# Reading a nanobody interface, substitution by substitution

A proline lodged in a helix is the most distinctive residue of this site on the target, a bacterial chalcone isomerase domain-containing protein. Both hydrophobic and charged side chains lie nearby.

Target sequence: MHLSKLLLAGFVAFSFSAAAPAATVELHGVKIEDSVTVGGAKLQLNGVGTRYKGPFKVYVGDLYTTKKVASLDELIAVPGPKRLSMTMLREIEAGPFGKLLTRGVEDNVPKTEMSKLVPGLIRMGDIFTANKVLNPGEVITLDWIPGTGMVVTAKGKVQGEPFKEPEFFKAMMSIWFGPVPADFKLKDALLGIK

Starting nanobody: EVQLLESGGGLVQPGGSLRLSCAASGFFFNAPVLSWVRQAPGKGPEWVSGILVPINFPYYADSVKGRFTISRDNSKNTLYLQMNSLRAEDTAVYYCAKATKASGDALYFDYRGQGTLVTVSS

Here is the predicted structure of the unmutated complex.
Amino acid sequence: MHLSKLLLAGFVAFSFSAAAPAATVELHGVKIEDSVTVGGAKLQLNGVGTRYKGPFKVYVGDLYTTKKVASLDELIAVPGPKRLSMTMLREIEAGPFGKLLTRGVEDNVPKTEMSKLVPGLIRMGDIFTANKVLNPGEVITLDWIPGTGMVVTAKGKVQGEPFKEPEFFKAMMSIWFGPVPADFKLKDALLGIK
Amino acid sequence: EVQLLESGGGLVQPGGSLRLSCAASGFFFNAPVLSWVRQAPGKGPEWVSGILVPINFPYYADSVKGRFTISRDNSKNTLYLQMNSLRAEDTAVYYCAKATKASGDALYFDYRGQGTLVTVSS
Repeated sequence: MHLSKLLLAGFVAFSFSAAAPAATVELHGVKIEDSVTVGGAKLQLNGVGTRYKGPFKVYVGDLYTTKKVASLDELIAVPGPKRLSMTMLREIEAGPFGKLLTRGVEDNVPKTEMSKLVPGLIRMGDIFTANKVLNPGEVITLDWIPGTGMVVTAKGKVQGEPFKEPEFFKAMMSIWFGPVPADFKLKDALLGIK
Repeated sequence: EVQLLESGGGLVQPGGSLRLSCAASGFFFNAPVLSWVRQAPGKGPEWVSGILVPINFPYYADSVKGRFTISRDNSKNTLYLQMNSLRAEDTAVYYCAKATKASGDALYFDYRGQGTLVTVSS
């Protein structure tokens, strides 16, 4: 009886331990959580890296998955939610940034598939145009949530309705993980292939 | 107000070519997609071709791929449709249009001009 009371107290204390700050890594002043909750599922950090444009650091990227992945195909195939997060390191005009993302899709998606993506690409462009300027520390997330679709969050606010088509989510992920990624070192870092 | 003027239509034999033009004023060319829409006699409107403006990406309905080429000249505020290897089923009134919004997986196209008639007949 006395051992079972100690086990219950130990279990209760351990069970109610609030998440201690889990930031074990900091990159360019951005704290990187080793896990997050998306769509009711706990995700683990798959990788983290820096987006450069020439000599300039643009953002810290983080990829979260339910299980480690090393390719675009594995990312799409792994069950459960996925999160790509971008924390800005410098001030950027959001409209031009959105245009670069659209160009990234074109560079990685067969021409015959692009026409199906146009409505979604317009909506993404509108989201970025409406946000005007992205300041240092501001975050953009792309969350795939099974049964819901891709949810875009910018500056702490959900941006419009979910993008329901899995093909659109794959097209968006190809910007970072396709054959012509935005930044090859970032791709390797996000996929844990340093 | 935006004003649109389609031109370049006419009577042509099968296998022939035409080049359509759309001259616009005002904000028409600021849309995210510029398009051609056609309407055959007794039928509903059919989307033909568009340009995704931010990256200048042309795309086409399956029925016209390889035969039609969409382009634009921003200095003249003009949209073009080069139509080659014309067929009887291409007979329609052709309108230039812009996307007004996307909702879910749908685009809506706004077209206000008189259009230009293309007749393909032997």

Every structure and binding outcome here comes from computation rather than experiment. Numbering runs sequentially along each chain, without an antibody scheme. Each design is made from, and compared with, the best so far, called the template.

## Design 1: I55F

Problem: Would I55F strengthen the binder's grip on the target?

Solution: No, the predicted grip weakens. In the template, I55 of CDR2 rests against target T102, R103 and E106. With phenylalanine, the binder cannot be placed reliably, perhaps because the ring is too bulky.

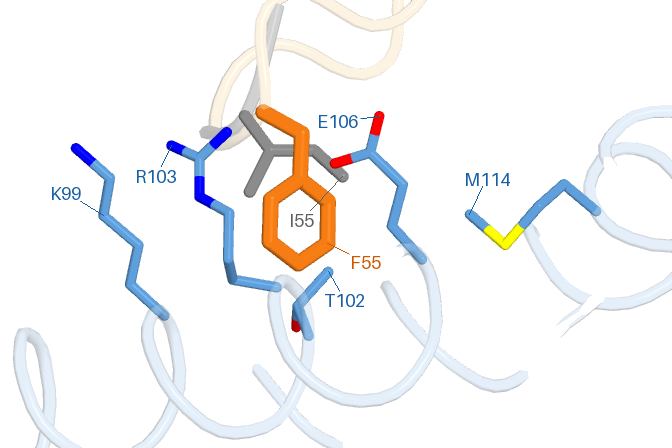
I55F laid onto the template's pose, with the old side chain gray, the new one orange, and target residues, including T102, R103 and E106, blue. Dashes in these pictures mark polar contacts in a single prediction; the description keeps to bonds found in a majority of the models.

## Design 2: I55D

Problem: What happens to affinity when I55D is introduced?

Solution: Predicted affinity falls, and the binding position becomes uncertain. Aspartate probably gives up isoleucine's nonpolar packing while bringing a negative charge near target E106.

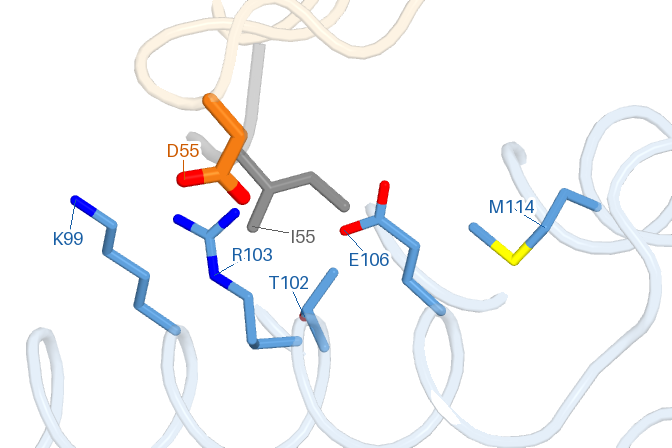
I55D on the template's pose, near target T102, R103 and E106.

## Design 3: F57L

Problem: Would dropping F57L from the panel mean missing a better binder?

Solution: No, computed binding declines. F57 of CDR2 lies against target E106, K111 and M114. The variant has no dependable pose, but leucine plausibly covers these long side chains less well than a broad ring.

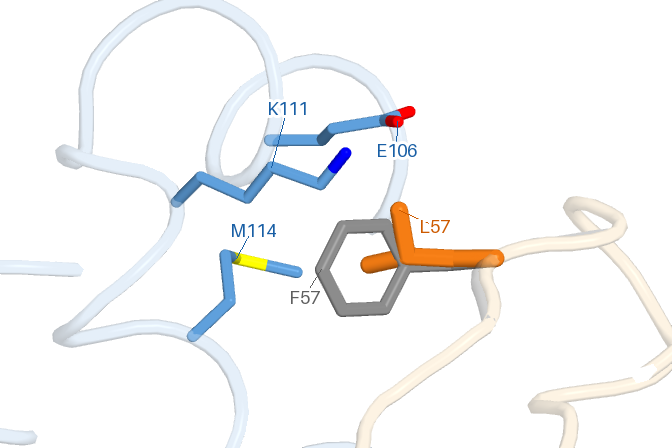
F57L on the template's pose, beside target E106, K111 and M114.

## Design 4: A102E

Problem: Would A102E tighten the binder's hold?

Solution: No, the modelled hold loosens. A102 of CDR3 only grazes target P119 and R123. Glutamate might pair with that arginine, yet no convincing complex emerges, suggesting that its size or charge fits poorly.

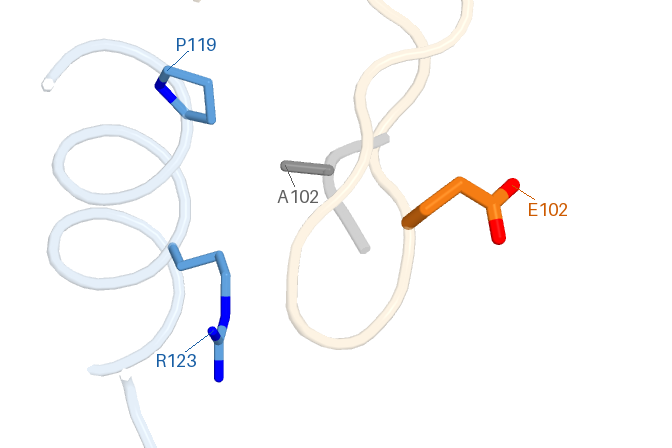
A102E on the template's pose, near target P119 and R123.

## Design 5: I55H

Problem: How does affinity respond to I55H?

Solution: It is predicted to fall. Isoleucine's contacts with target T102, R103 and E106 give way to an uncertain pose. With three replacements ranking lower, this position appears to prefer a branched aliphatic side chain.

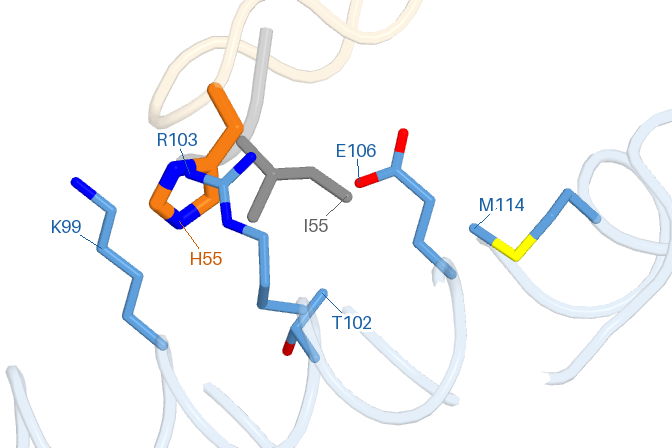
I55H on the template's pose, near target T102, R103 and E106.

## Design 6: L52N

Problem: Would leaving out L52N mean overlooking a better binder?

Solution: No, binding is expected to decline. L52 of CDR2 meets target V118, a hydrophobic pairing that polar asparagine probably cannot reproduce. The variant's placement is unresolved.

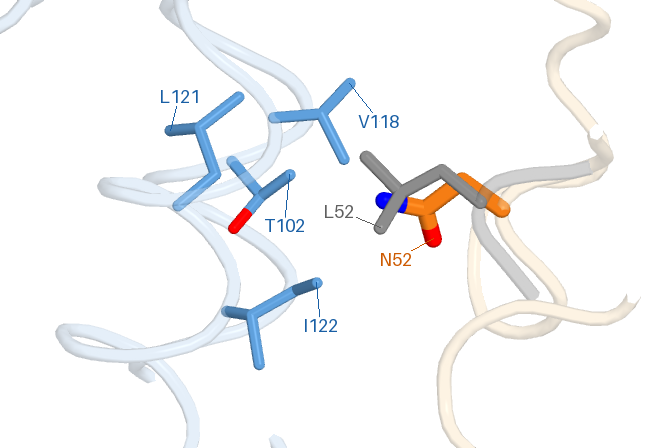
L52N on the template's pose, near target V118, L121 and I122.

## Design 7: L107Y

Problem: Would L107Y strengthen the grip?

Solution: No, the computed grip weakens. L107 of CDR3 nestles against target P119 and I122. Tyrosine yields no trustworthy pose, and may be too large or too polar for this patch.

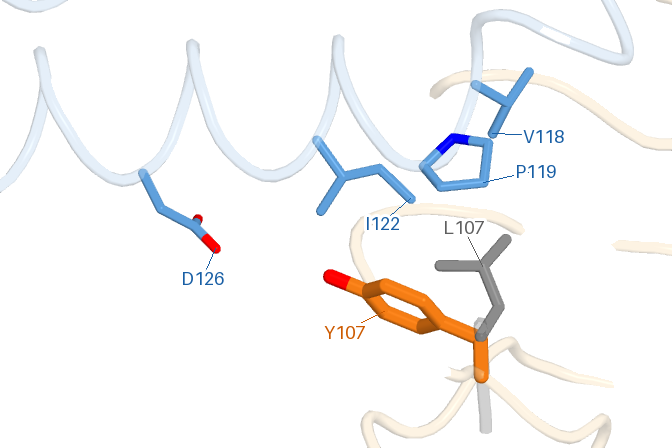
L107Y with target V118, P119, I122 and D126.

## Design 8: P54I

Problem: What happens to affinity with P54I?

Solution: Predicted affinity rises. P54 of CDR2 merely brushes target K99 and R103, whereas isoleucine packs against K99 and T102. Binder L52 also gains contact with target L121. A longer nonpolar side chain and a freer backbone may help the loop settle. P54I joins the template.

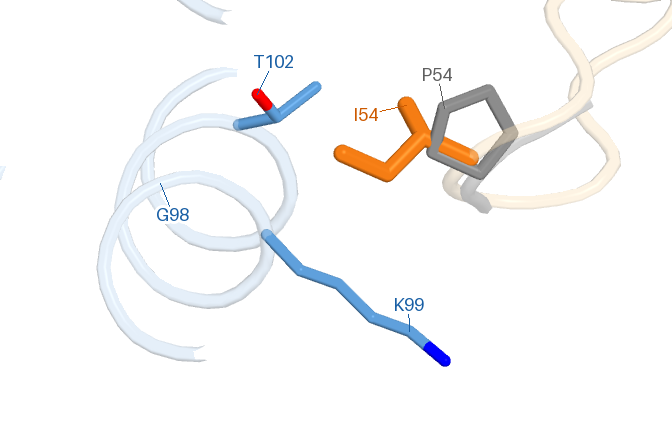
P54I with target G98, K99 and T102.

## Design 9: F57Y, G104A and D105H

Problem: Would dropping the combination of F57Y, G104A and D105H mean missing a better binder?

Solution: No, modelled binding declines sharply. The pose shifts, and binder Y57 keeps target E106 and M114 but loses K111. In CDR3, A104 skims target P119 and G120, where glycine skims P119 and R123. D105H removes a negative charge near target E165 but makes only faint contact. No single substitution can be blamed.

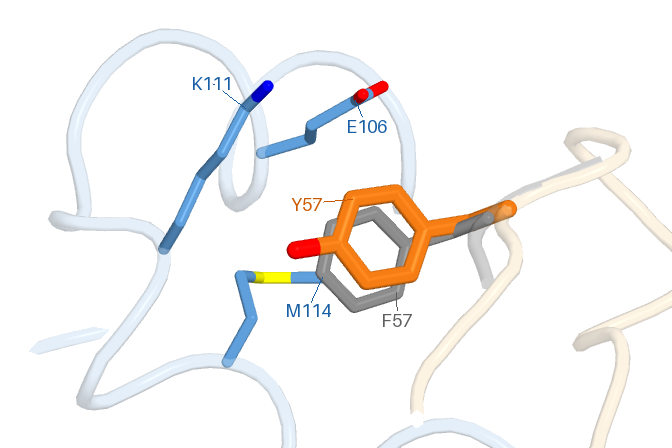
F57Y with target E106, K111 and M114.

## Design 10: I55F

Problem: Would I55F strengthen the grip now that the template carries I54?

Solution: No, the predicted grip is far weaker. Binder I55 still lies against target T102, R103 and E106, and phenylalanine again leaves the pose in doubt. The new neighbour apparently makes the ring no more welcome.

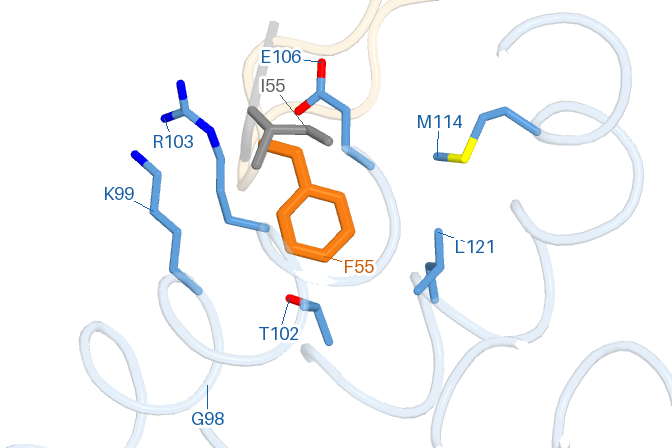
I55F with target residues including T102, R103, E106 and L121.

## Design 11: F57N

Problem: What does F57N do to affinity?

Solution: Computed affinity falls steeply. Asparagine removes the ring covering target E106, K111 and M114, and no reliable arrangement remains. Together with F57L, this suggests a need for broad aromatic surface.

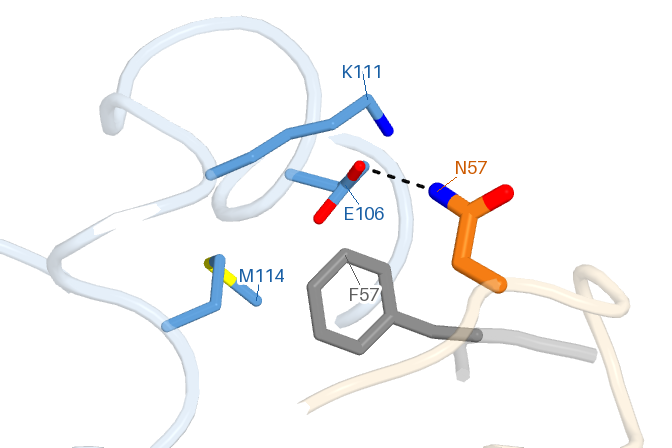
F57N with target E106, K111 and M114.

## Design 12: G104S, D105S and A106K

Problem: Would leaving out the combination of G104S, D105S and A106K mean overlooking a better binder?

Solution: Yes, it is predicted to bind better. Where G104 of CDR3 hardly reaches the target, serine forms a backbone-to-backbone hydrogen bond with target G120, packs against F163 and hydrogen-bonds to E165. D105S removes a likely repulsion from E165, while binder K106, like the alanine it replaces, only grazes target P119. Their contributions cannot be separated, and all three enter the template.

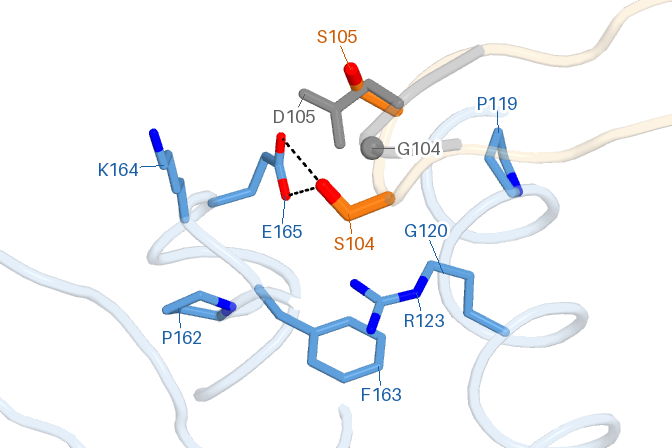
G104S and D105S with target residues including P119, G120, F163 and E165.

## Design 13: P32K

Problem: Would P32K tighten the binder's hold?

Solution: Yes, the modelled hold tightens. In CDR1, lysine keeps proline's contact with target I122 and adds a salt bridge to D126, while binder A102 settles against target P119. These gains seem to outweigh two losses: binder V33's packing with target I122, and binder S104's hydrogen bond to target E165. P32K is carried forward.

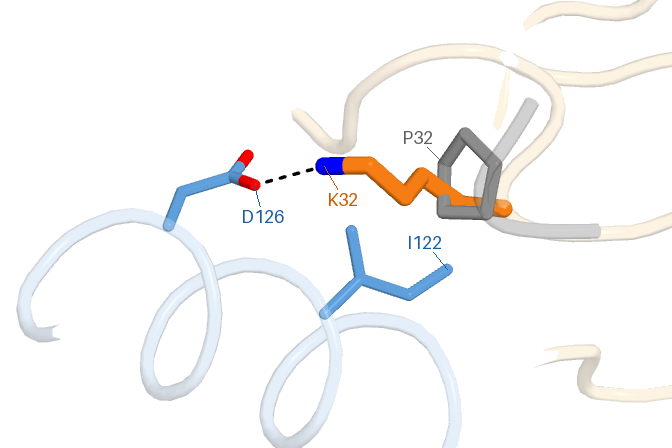
P32K with target I122 and D126.

## Design 14: A102D

Problem: What happens to affinity when A102D is introduced?

Solution: Predicted affinity drops sharply. Binder A102 now sits against target P119 and I122. Aspartate makes no lasting contact, and binder L107 loses P119 too. As with A102E, an acid seems ill suited to this nonpolar spot.

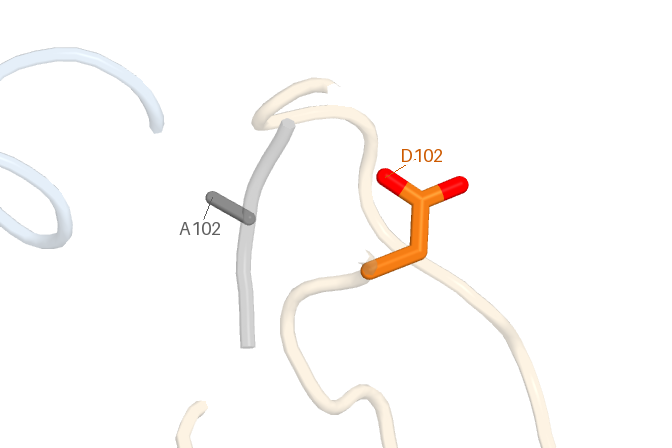
A102D, with the old binder laid onto the new pose and no target residue near enough to draw.

## Design 15: V33Y, I54D and L107W

Problem: Would dropping the combination of V33Y, I54D and L107W mean missing a better binder?

Solution: No, computed binding is far poorer. In the template, V33 of CDR1 lightly touches target V118 and I122, binder I54 meets target K99, and binder L107 meets target P119. The variant cannot be positioned with confidence. Crowding by the rings or lost packing at position 54 could be responsible, but neither is isolated.

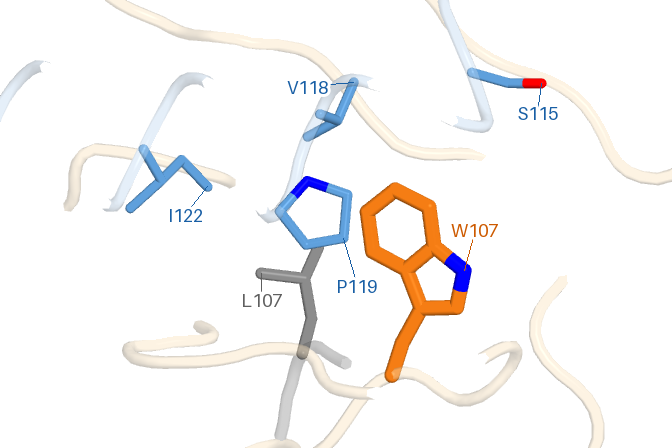
L107W on the template's pose, near target S115, V118, P119 and I122.

## Design 16: Y59S

Problem: Would Y59S strengthen the grip?

Solution: No, the expected grip is much weaker. Y59 of CDR2 spans target S115 and V118, whereas serine scarcely reaches S115. Its hydroxyl apparently cannot make up for the missing ring.

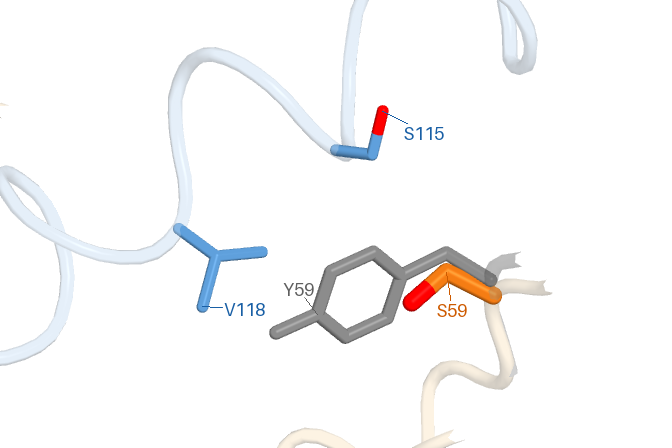
Y59S with target S115 and V118.

## Design 17: L107D

Problem: How does affinity respond to L107D?

Solution: Modelled affinity falls steeply. Leucine rests on target P119, but aspartate finds no stable partner. Binder A102 also loses P119, although binder L52 picks up target L121. Burying a charge against the proline is probably too costly.

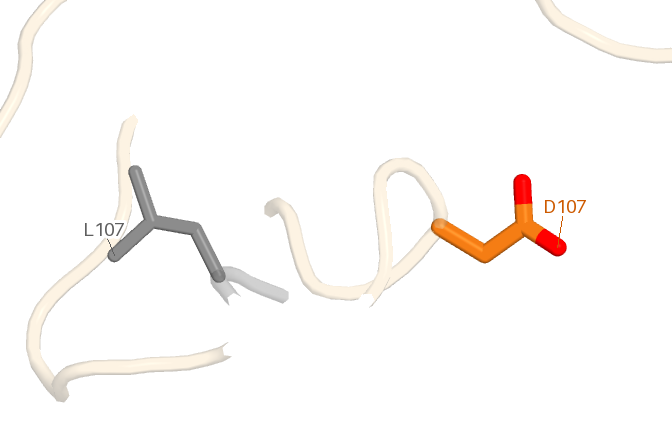
L107D, with the old binder laid onto the new pose and no target residue near enough to draw.

## Design 18: Y59P

Problem: Would leaving out Y59P mean overlooking a better binder?

Solution: No, predicted binding declines greatly. Proline retains tyrosine's contacts with target S115 and V118 and adds M114. Binder V33 gains target I122, and binder I54 trades target K99 for L121 and a backbone hydrogen bond to T102. Binder K32 and I55 lose their packing against target I122 and R103, respectively. These mixed changes do not clearly explain so large a decline.

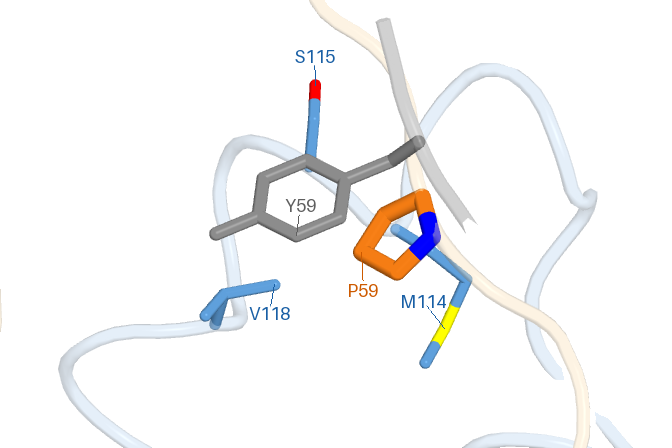
Y59P with target M114, S115 and V118.

## The best design and what this target wants

Design 13 is the best overall and is predicted to bind far better than the start. It carries P32K, P54I, G104S, D105S and A106K.

Final sequence: EVQLLESGGGLVQPGGSLRLSCAASGFFFNAKVLSWVRQAPGKGPEWVSGILVIINFPYYADSVKGRFTISRDNSKNTLYLQMNSLRAEDTAVYYCAKATKASSSKLYFDYRGQGTLVTVSS

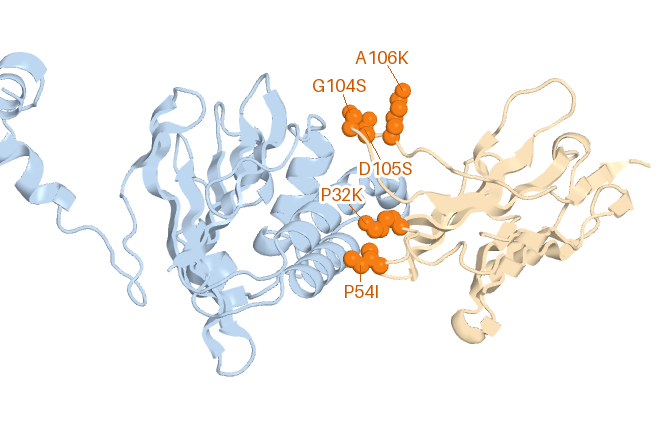
The final complex, with the target pale blue, the binder pale orange, and side chains that differ from the start as orange spheres.

The predictions favor a largely hydrophobic face against the target's helices. In CDR2, that means aliphatic side chains at 52 (against target V118 and I122), 54 (K99) and 55 (T102, R103 and E106), with phenylalanine at 57 (E106, K111 and M114) and tyrosine at 59 (S115 and V118). In CDR3, small A102 and nonpolar L107 cover target P119.

Around this core, they favor lysine at binder position 32, paired with target D126, and binder S104, S105 and K106 as a set. They disfavor acids at binder positions 55, 102 and 107, aromatic rings at 55 and 107, asparagine at 52, and loss of the aromatic ring at 57 or 59.